Nanobody designs against a Burkholderiales methyltransferase type 11 domain-containing protein

Target, a methyltransferase type 11 domain-containing protein from Burkholderiales: MAIDTLCADLADWAPPAASVDAVVLVFVHLRPALRTLVHQRLARALVPGGWLLIEAFHPEQLGRPSGGPKEADMLFTHELLRADFAGLLDEVVAWQGEVQLDEGPGHQGAGVVTRWLGRPPT

Starting nanobody, numbered sequentially along the chain: EVQLQESGGGLVQAGGSLRLSCAASGRTVSSYIIGWFRQAPGKEREFVAEIFPILDGTYYADSVKGRFTISRDNAKNTVYLQMNSLKPEDTAVYYCAAQSMSRARYQYWGQGTQVTVSS

Modelled complex:
Amino acid sequence: MAIDTLCADLADWAPPAASVDAVVLVFVHLRPALRTLVHQRLARALVPGGWLLIEAFHPEQLGRPSGGPKEADMLFTHELLRADFAGLLDEVVAWQGEVQLDEGPGHQGAGVVTRWLGRPPT
Amino acid sequence: EVQLQESGGGLVQAGGSLRLSCAASGRTVSSYIIGWFRQAPGKEREFVAEIFPILDGTYYADSVKGRFTISRDNAKNTVYLQMNSLKPEDTAVYYCAAQSMSRARYQYWGQGTQVTVSS
Repeated sequence: MAIDTLCADLADWAPPAASVDAVVLVFVHLRPALRTLVHQRLARALVPGGWLLIEAFHPEQLGRPSGGPKEADMLFTHELLRADFAGLLDEVVAWQGEVQLDEGPGHQGAGVVTRWLGRPPT
Repeated sequence: EVQLQESGGGLVQAGGSLRLSCAASGRTVSSYIIGWFRQAPGKEREFVAEIFPILDGTYYADSVKGRFTISRDNAKNTVYLQMNSLKPEDTAVYYCAAQSMSRARYQYWGQGTQVTVSS
């Protein structure tokens, strides 16, 4: 399967509004002001009937050897995600828990993640 | 391609309960967002409920929230709609539909099953 790739700075780039069916963010950790901006841009990029999924480290990850950001304000709670997406997406899944990570030397062993799924309002 | 077959419709008194089934074949139901829609005579088809393959996340129309429950049984390759506290305004043909995770709209539809709620 061929995959088109684009290397871009999220501060400067977003897909066009209403241009994508789905957005998936896996361990995309950003400073709070940039995070909110990027999240809102990506939500607006969804067509009606689309969806957005985030998996990222939860604050309970701090201090674990399995890696991730060392600052709490770069980690994800459901409350933070609800605030970022208020008025843009309705919450469908909000889950947090311990998972087994196997993503290379810096991401091995038990980690605590947040999983969140949202959908544009009908 | 997934094929969908609804069953379980019928006549029920107001305040009663009914369970609809959506049996899938050709593909597993666990690969799709499965939704229920309904269409009353003279009205547009409207969304009722959906279930995601991801953590069985569910989403309901406001008009059915608290009364209807969608669920999935992967062993039977079937999605259910449990309808409680039925009202005459729930009278409609109910359709099961499937949306792949890679598409923004429901692509596969069943033939529908009639639900009639008498007062």

Every structure and outcome here reflects a computed prediction, not a laboratory measurement.

1. The replacement p.Tyr59Trp changed a CDR2 residue that hydrogen-bonded to target Asp90 and lay against target Thr122. The variant was predicted to bind far less avidly than the starting nanobody, which remained the working design. No reliable pose emerged. Tryptophan is bulkier and lacks the hydroxyl, so it probably suited the space beside Asp90 poorly.

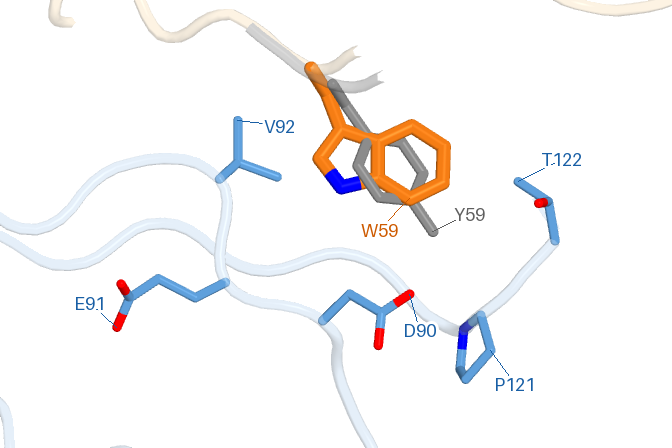
Close-up of p.Tyr59Trp near target Asp90 and Thr122, with the old side chain gray, the new one orange and target residues blue. The close-ups each come from a single predicted structure, whose polar contacts are dashed; the text counts only contacts that most of the models share.

2. Next came p.Glu50Asp and p.Phe52Leu in CDR2. Glu50 formed a salt bridge with target Arg119, while Phe52 rested on target Trp51, Val92, Leu117 and Arg119. Compared with the working design, this binder showed a large loss of predicted affinity and could not be placed with confidence. Shortening the acid or removing the ring could each have been responsible.

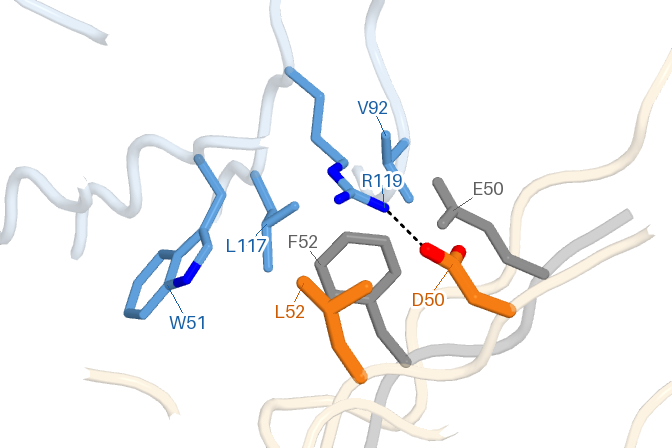
The replacements p.Glu50Asp and p.Phe52Leu with target Trp51, Val92, Leu117 and Arg119.

3. With p.Leu55Trp, an indole replaced a CDR2 leucine that touched target Val93 and Trp95. Owing to this change, the modelled complex strengthened, and it became the working design. Trp55 covered target Leu53, Glu55, Val93, Arg115 and Trp116, while binder Ile54 switched from target Leu117 to Leu53. The broad ring probably buried more of this strand surface than leucine could.

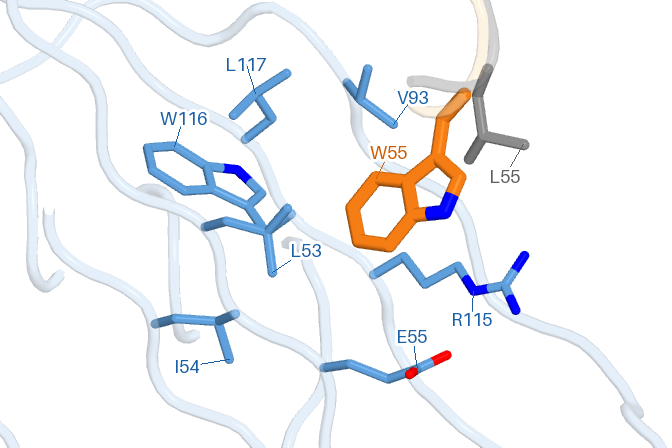
The replacement p.Leu55Trp with target Leu53, Glu55, Val93, Arg115 and Trp116.

4. Consider p.Trp55Gln with p.Met101Trp. Trp55 occupied the patch just described, and Met101 in CDR3 held target Trp51 through packing and a backbone hydrogen bond. The pair worsened predicted binding and was dropped. Trp101 kept both interactions, but Gln55 reached only target Val93 and Trp95, hydrogen-bonding to the latter, and binder Gln99 lost its bond to the target Gly49 backbone. Reduced coverage at 55 was a plausible cause, though not an isolated one.

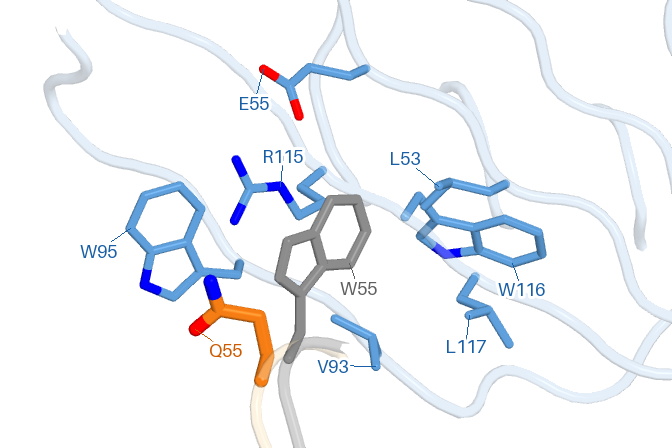
The replacement p.Trp55Gln with target Leu53, Val93, Trp95 and Arg115.

5. This design combined p.Ile54Val, at a CDR2 residue touching target Leu53, with p.Ala104Pro, at a CDR3 residue against target Asp21 and Gly49. It underperformed the working design in the prediction. Val54 still met Leu53, Pro104 traded Gly49 for target Val47, and binder Tyr59 lost a contact with target Val92. Proline may have constrained the loop, but these modest shifts did not clearly explain the result.

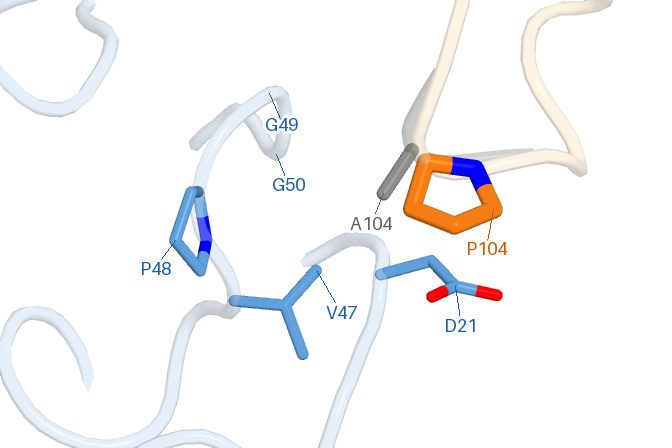
The replacement p.Ala104Pro with target Asp21, Val47 and Gly49.

6. The replacements p.Trp55Tyr and p.Gly57Ala altered the indole over target Leu53 and Arg115 and a CDR2 glycine that grazed target Val92 and Val93. Predicted affinity was far lower than for the working design, and the pose was uncertain. The smaller ring may have covered less surface, or the loop may have needed glycine's flexibility.

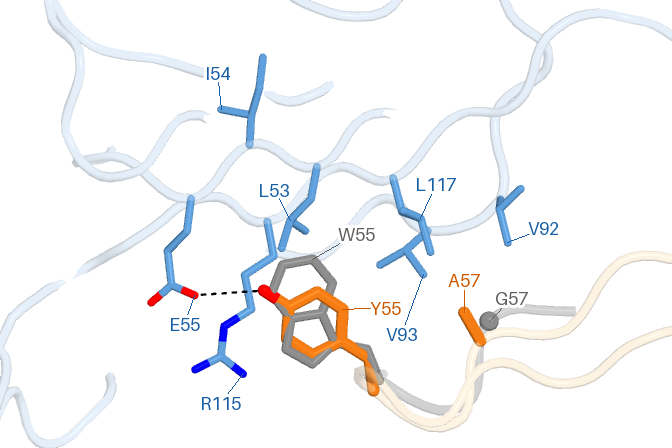
The replacements p.Trp55Tyr and p.Gly57Ala with target Leu53, Val92, Val93 and Arg115.

7. Here p.Gly57Ile was paired with p.Ala104Asp. Gly57 skimmed target Val92 and Val93, and Ala104 sat against target Asp21 and Gly49. The variant was expected to bind far less avidly than the working design and yielded no trustworthy pose. A branched side chain at 57 could have crowded the loop, and a carboxylate at 104 could have repelled Asp21.

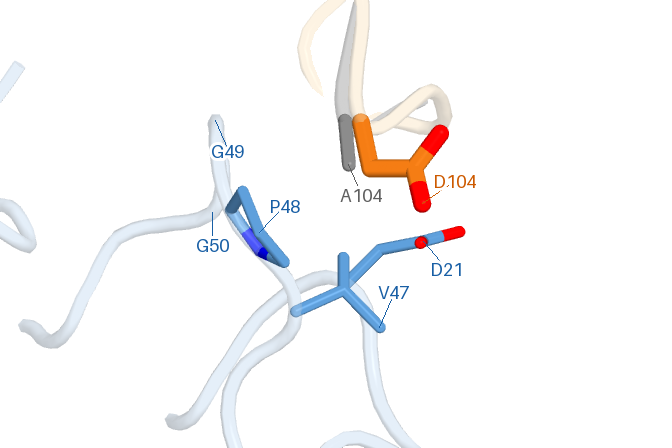
The replacement p.Ala104Asp, laid onto the earlier design's pose, with target Asp21, Val47 and Gly49.

8. In CDR2, p.Glu50Gln neutralized the salt-bridge partner of target Arg119, and p.Thr58Lys replaced a residue that only brushed target Val92. The binder showed a gain in predicted affinity and became the working design. Gln50 hydrogen-bonded to Arg119, and Lys58 remained peripheral. Framework Phe47 gained contact with target Thr122, while binder Phe52 and Gln99 lost theirs with Arg119. The contacts offered no clear reason for the gain, but the salt bridge appeared dispensable here.

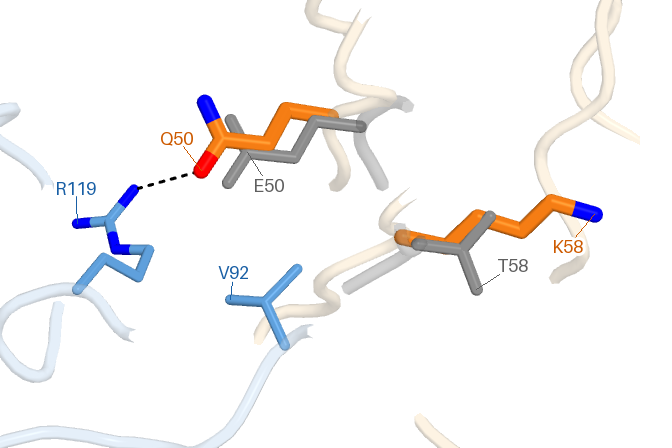
The replacements p.Glu50Gln and p.Thr58Lys with target Val92 and Arg119.

9. The replacement p.Thr28Pro fell in CDR1, at a residue with no persistent target contact. The modelled complex stayed about as strong as before, and the working design was kept. Pro28 made no lasting contact either, which probably explained the indifference.

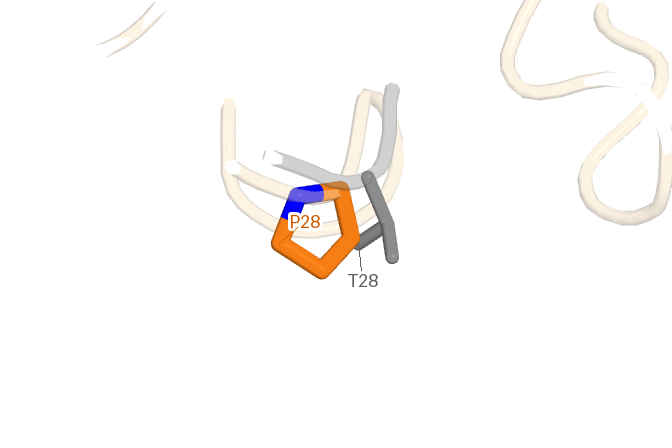
The replacement p.Thr28Pro, with no target residue near enough to be drawn.

10. Take p.Gln50Glu together with p.Gln99Arg. Gln50 hydrogen-bonded to target Arg119, and Gln99 in CDR3 to the backbone of target Gly49. The pair improved predicted binding and became the working design. Glu50 regained its salt bridge, Arg99 kept the Gly49 bond, and binder Ala104 added a backbone hydrogen bond to target Asp21. Arg99 lay close to the like-charged Arg119, a repulsion that Glu50 may have offset. Neither replacement could be credited alone.

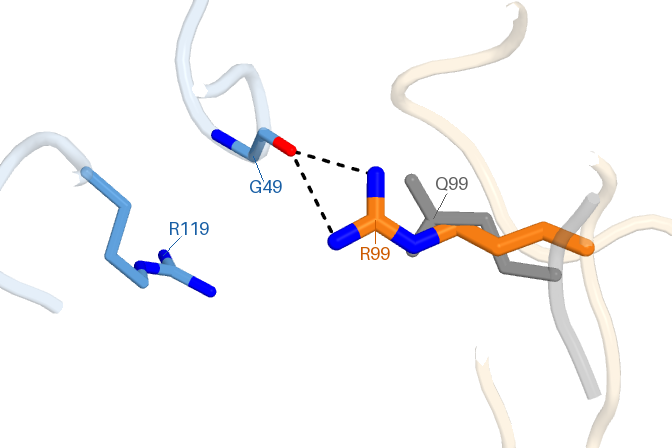
The replacement p.Gln99Arg with target Gly49 and Arg119.

11. The next design carried p.Ile54Gly and p.Tyr59Ile. Ile54 touched target Leu53, while Tyr59 now contacted target Asp90, Val92, Arg119 and Thr122, hydrogen-bonding to Asp90 and the Thr122 backbone. This binder fell far short of the working design in predicted affinity, with no dependable pose. Glycine offered no side chain to pack and isoleucine no hydroxyl, so both may have cost.

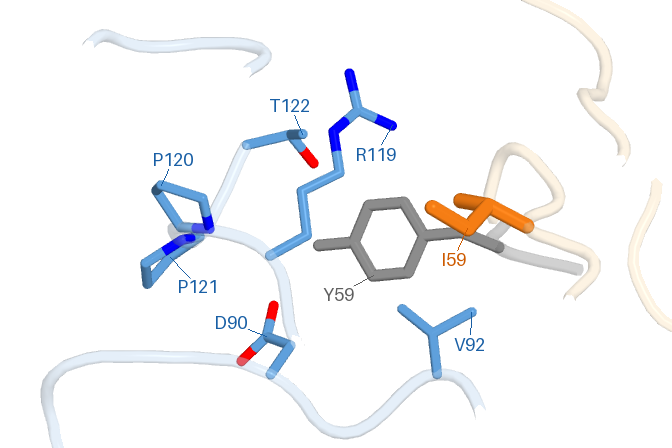
The replacement p.Tyr59Ile with target Asp90, Val92, Arg119 and Thr122.

12. With p.Trp55Tyr and p.Tyr59Ala, the design changed the indole spanning target Leu53 to Trp116 and the phenol bonded to target Asp90 and Thr122. Computed affinity was far lower than for the working design. Tyr55 kept target Leu53, Val93 and Arg115 and hydrogen-bonded to target Glu55, but lost Trp116. Ala59 touched only target Arg119, which binder Phe47 also reached, and binder Arg99 no longer lay near that arginine. Since position 55 retained most contacts, the truncation at 59 was the likelier cause.

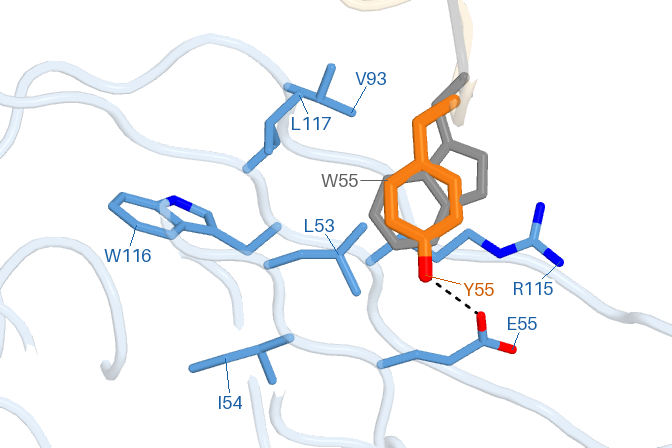
The replacement p.Trp55Tyr with target Leu53, Glu55, Val93, Arg115 and Trp116.

13. The replacement p.Phe52Trp enlarged the ring lying on target Trp51, Val92 and Leu117, and p.Tyr59Lys put an amine in place of the phenol bonded to target Asp90. The variant was predicted to bind far less avidly than the working design. Trp52 kept its partners and added target Arg119, and binder Ile54 gained target Trp51. Lys59, however, formed no salt bridge with Asp90 and merely grazed target Glu91 and Val92. Binder Phe47 lost target Thr122, and binder Arg99 and Ala104 lost their hydrogen bonds. A positive charge apparently could not stand in for the phenol, though Trp52 may also have disturbed the fit.

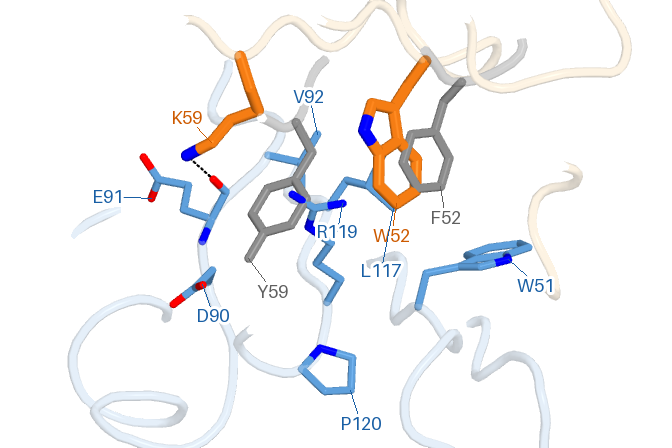
The replacements p.Phe52Trp and p.Tyr59Lys with target Trp51, Asp90, Val92, Leu117 and Arg119.

14. Aliphatic side chains came in through p.Trp55Leu and p.Tyr59Val, where the rings had covered the patches around target Leu53 and Asp90, respectively. Compared with the working design, predicted affinity dropped sharply. Leu55 kept only target Val93 and Arg115, and Val59 only target Val92 and Arg119. Binder Phe47 left target Thr122, and binder Ala104 lost its bond to target Asp21. Both new side chains were probably too small, and valine could not replace the hydrogen bonds.

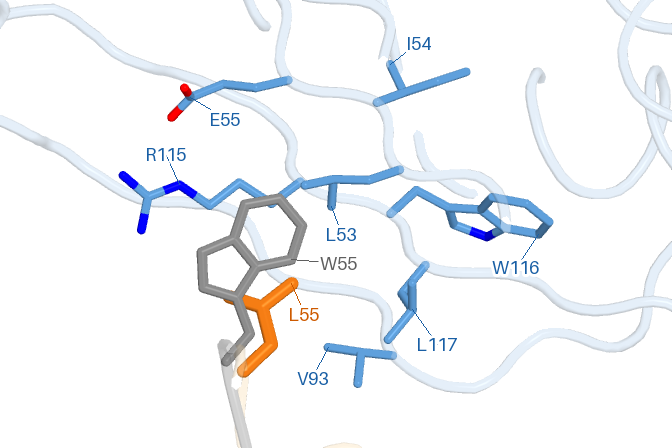
The replacement p.Trp55Leu with target Leu53, Val93, Arg115 and Trp116.

15. The replacement p.Ala104Val added two methyl groups to a residue that nestled against target Asp21 and Gly49 and hydrogen-bonded to Asp21 through its backbone. The modelled complex weakened greatly, and the working design stood. Val104 retained the packing and added target Val47, but the hydrogen bond disappeared. As with proline and aspartate, extra bulk may have prevented a close approach to these target loops.

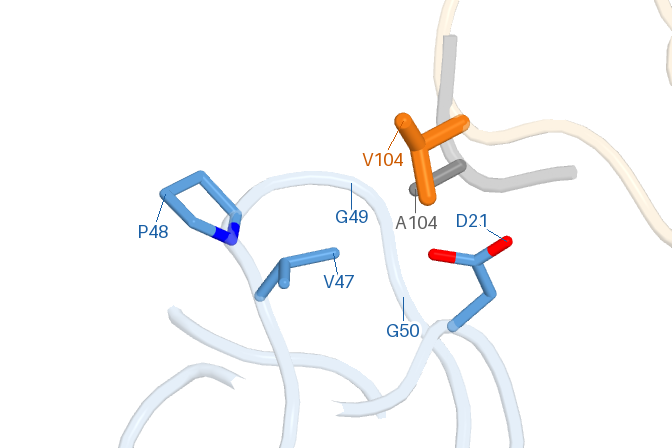
The replacement p.Ala104Val with target Asp21, Val47 and Gly49.

The best overall was design 10, which differed from the start by p.Leu55Trp, p.Thr58Lys and p.Gln99Arg. It had a confidently modelled interface and was predicted to bind far better than the starting nanobody.

Final sequence: EVQLQESGGGLVQAGGSLRLSCAASGRTVSSYIIGWFRQAPGKEREFVAEIFPIWDGKYYADSVKGRFTISRDNAKNTVYLQMNSLKPEDTAVYYCAARSMSRARYQYWGQGTQVTVSS

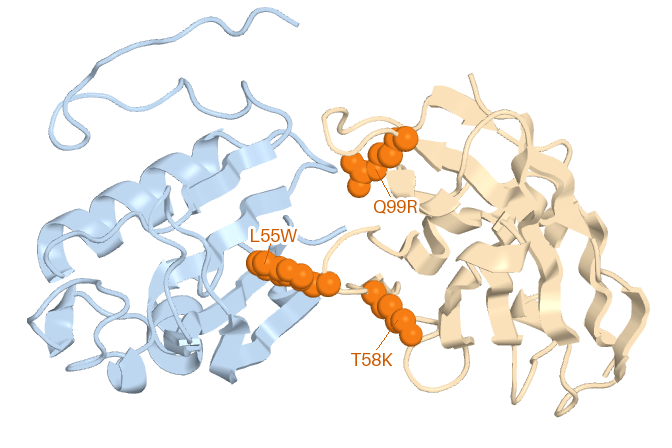
The final complex, with the target pale blue, the binder pale orange and the side chains that differ from the start as orange spheres.

For this target, the predictions favored aromatic CDR2 side chains spread over the strands. Binder position 55 did best with tryptophan over target Leu53, Val93 and Arg115. Position 59 called for tyrosine, combining packing with hydrogen bonds to target Asp90 and Thr122; every design that replaced it fared far worse. Binder Phe52 and Ile54 supplied further hydrophobic contact, and either glutamate or glutamine at 50 could engage target Arg119. In CDR3, the favored arrangement had Arg99 bonded to the target Gly49 backbone, Met101 on target Trp51, and a small alanine at 104 beside target Asp21.

The predictions argued against smaller side chains at 55, any of the tested substitutes at 59, and bulk at 104. They also favored keeping Phe52, Ile54, Gly57 and Met101, although these were only ever changed alongside other residues.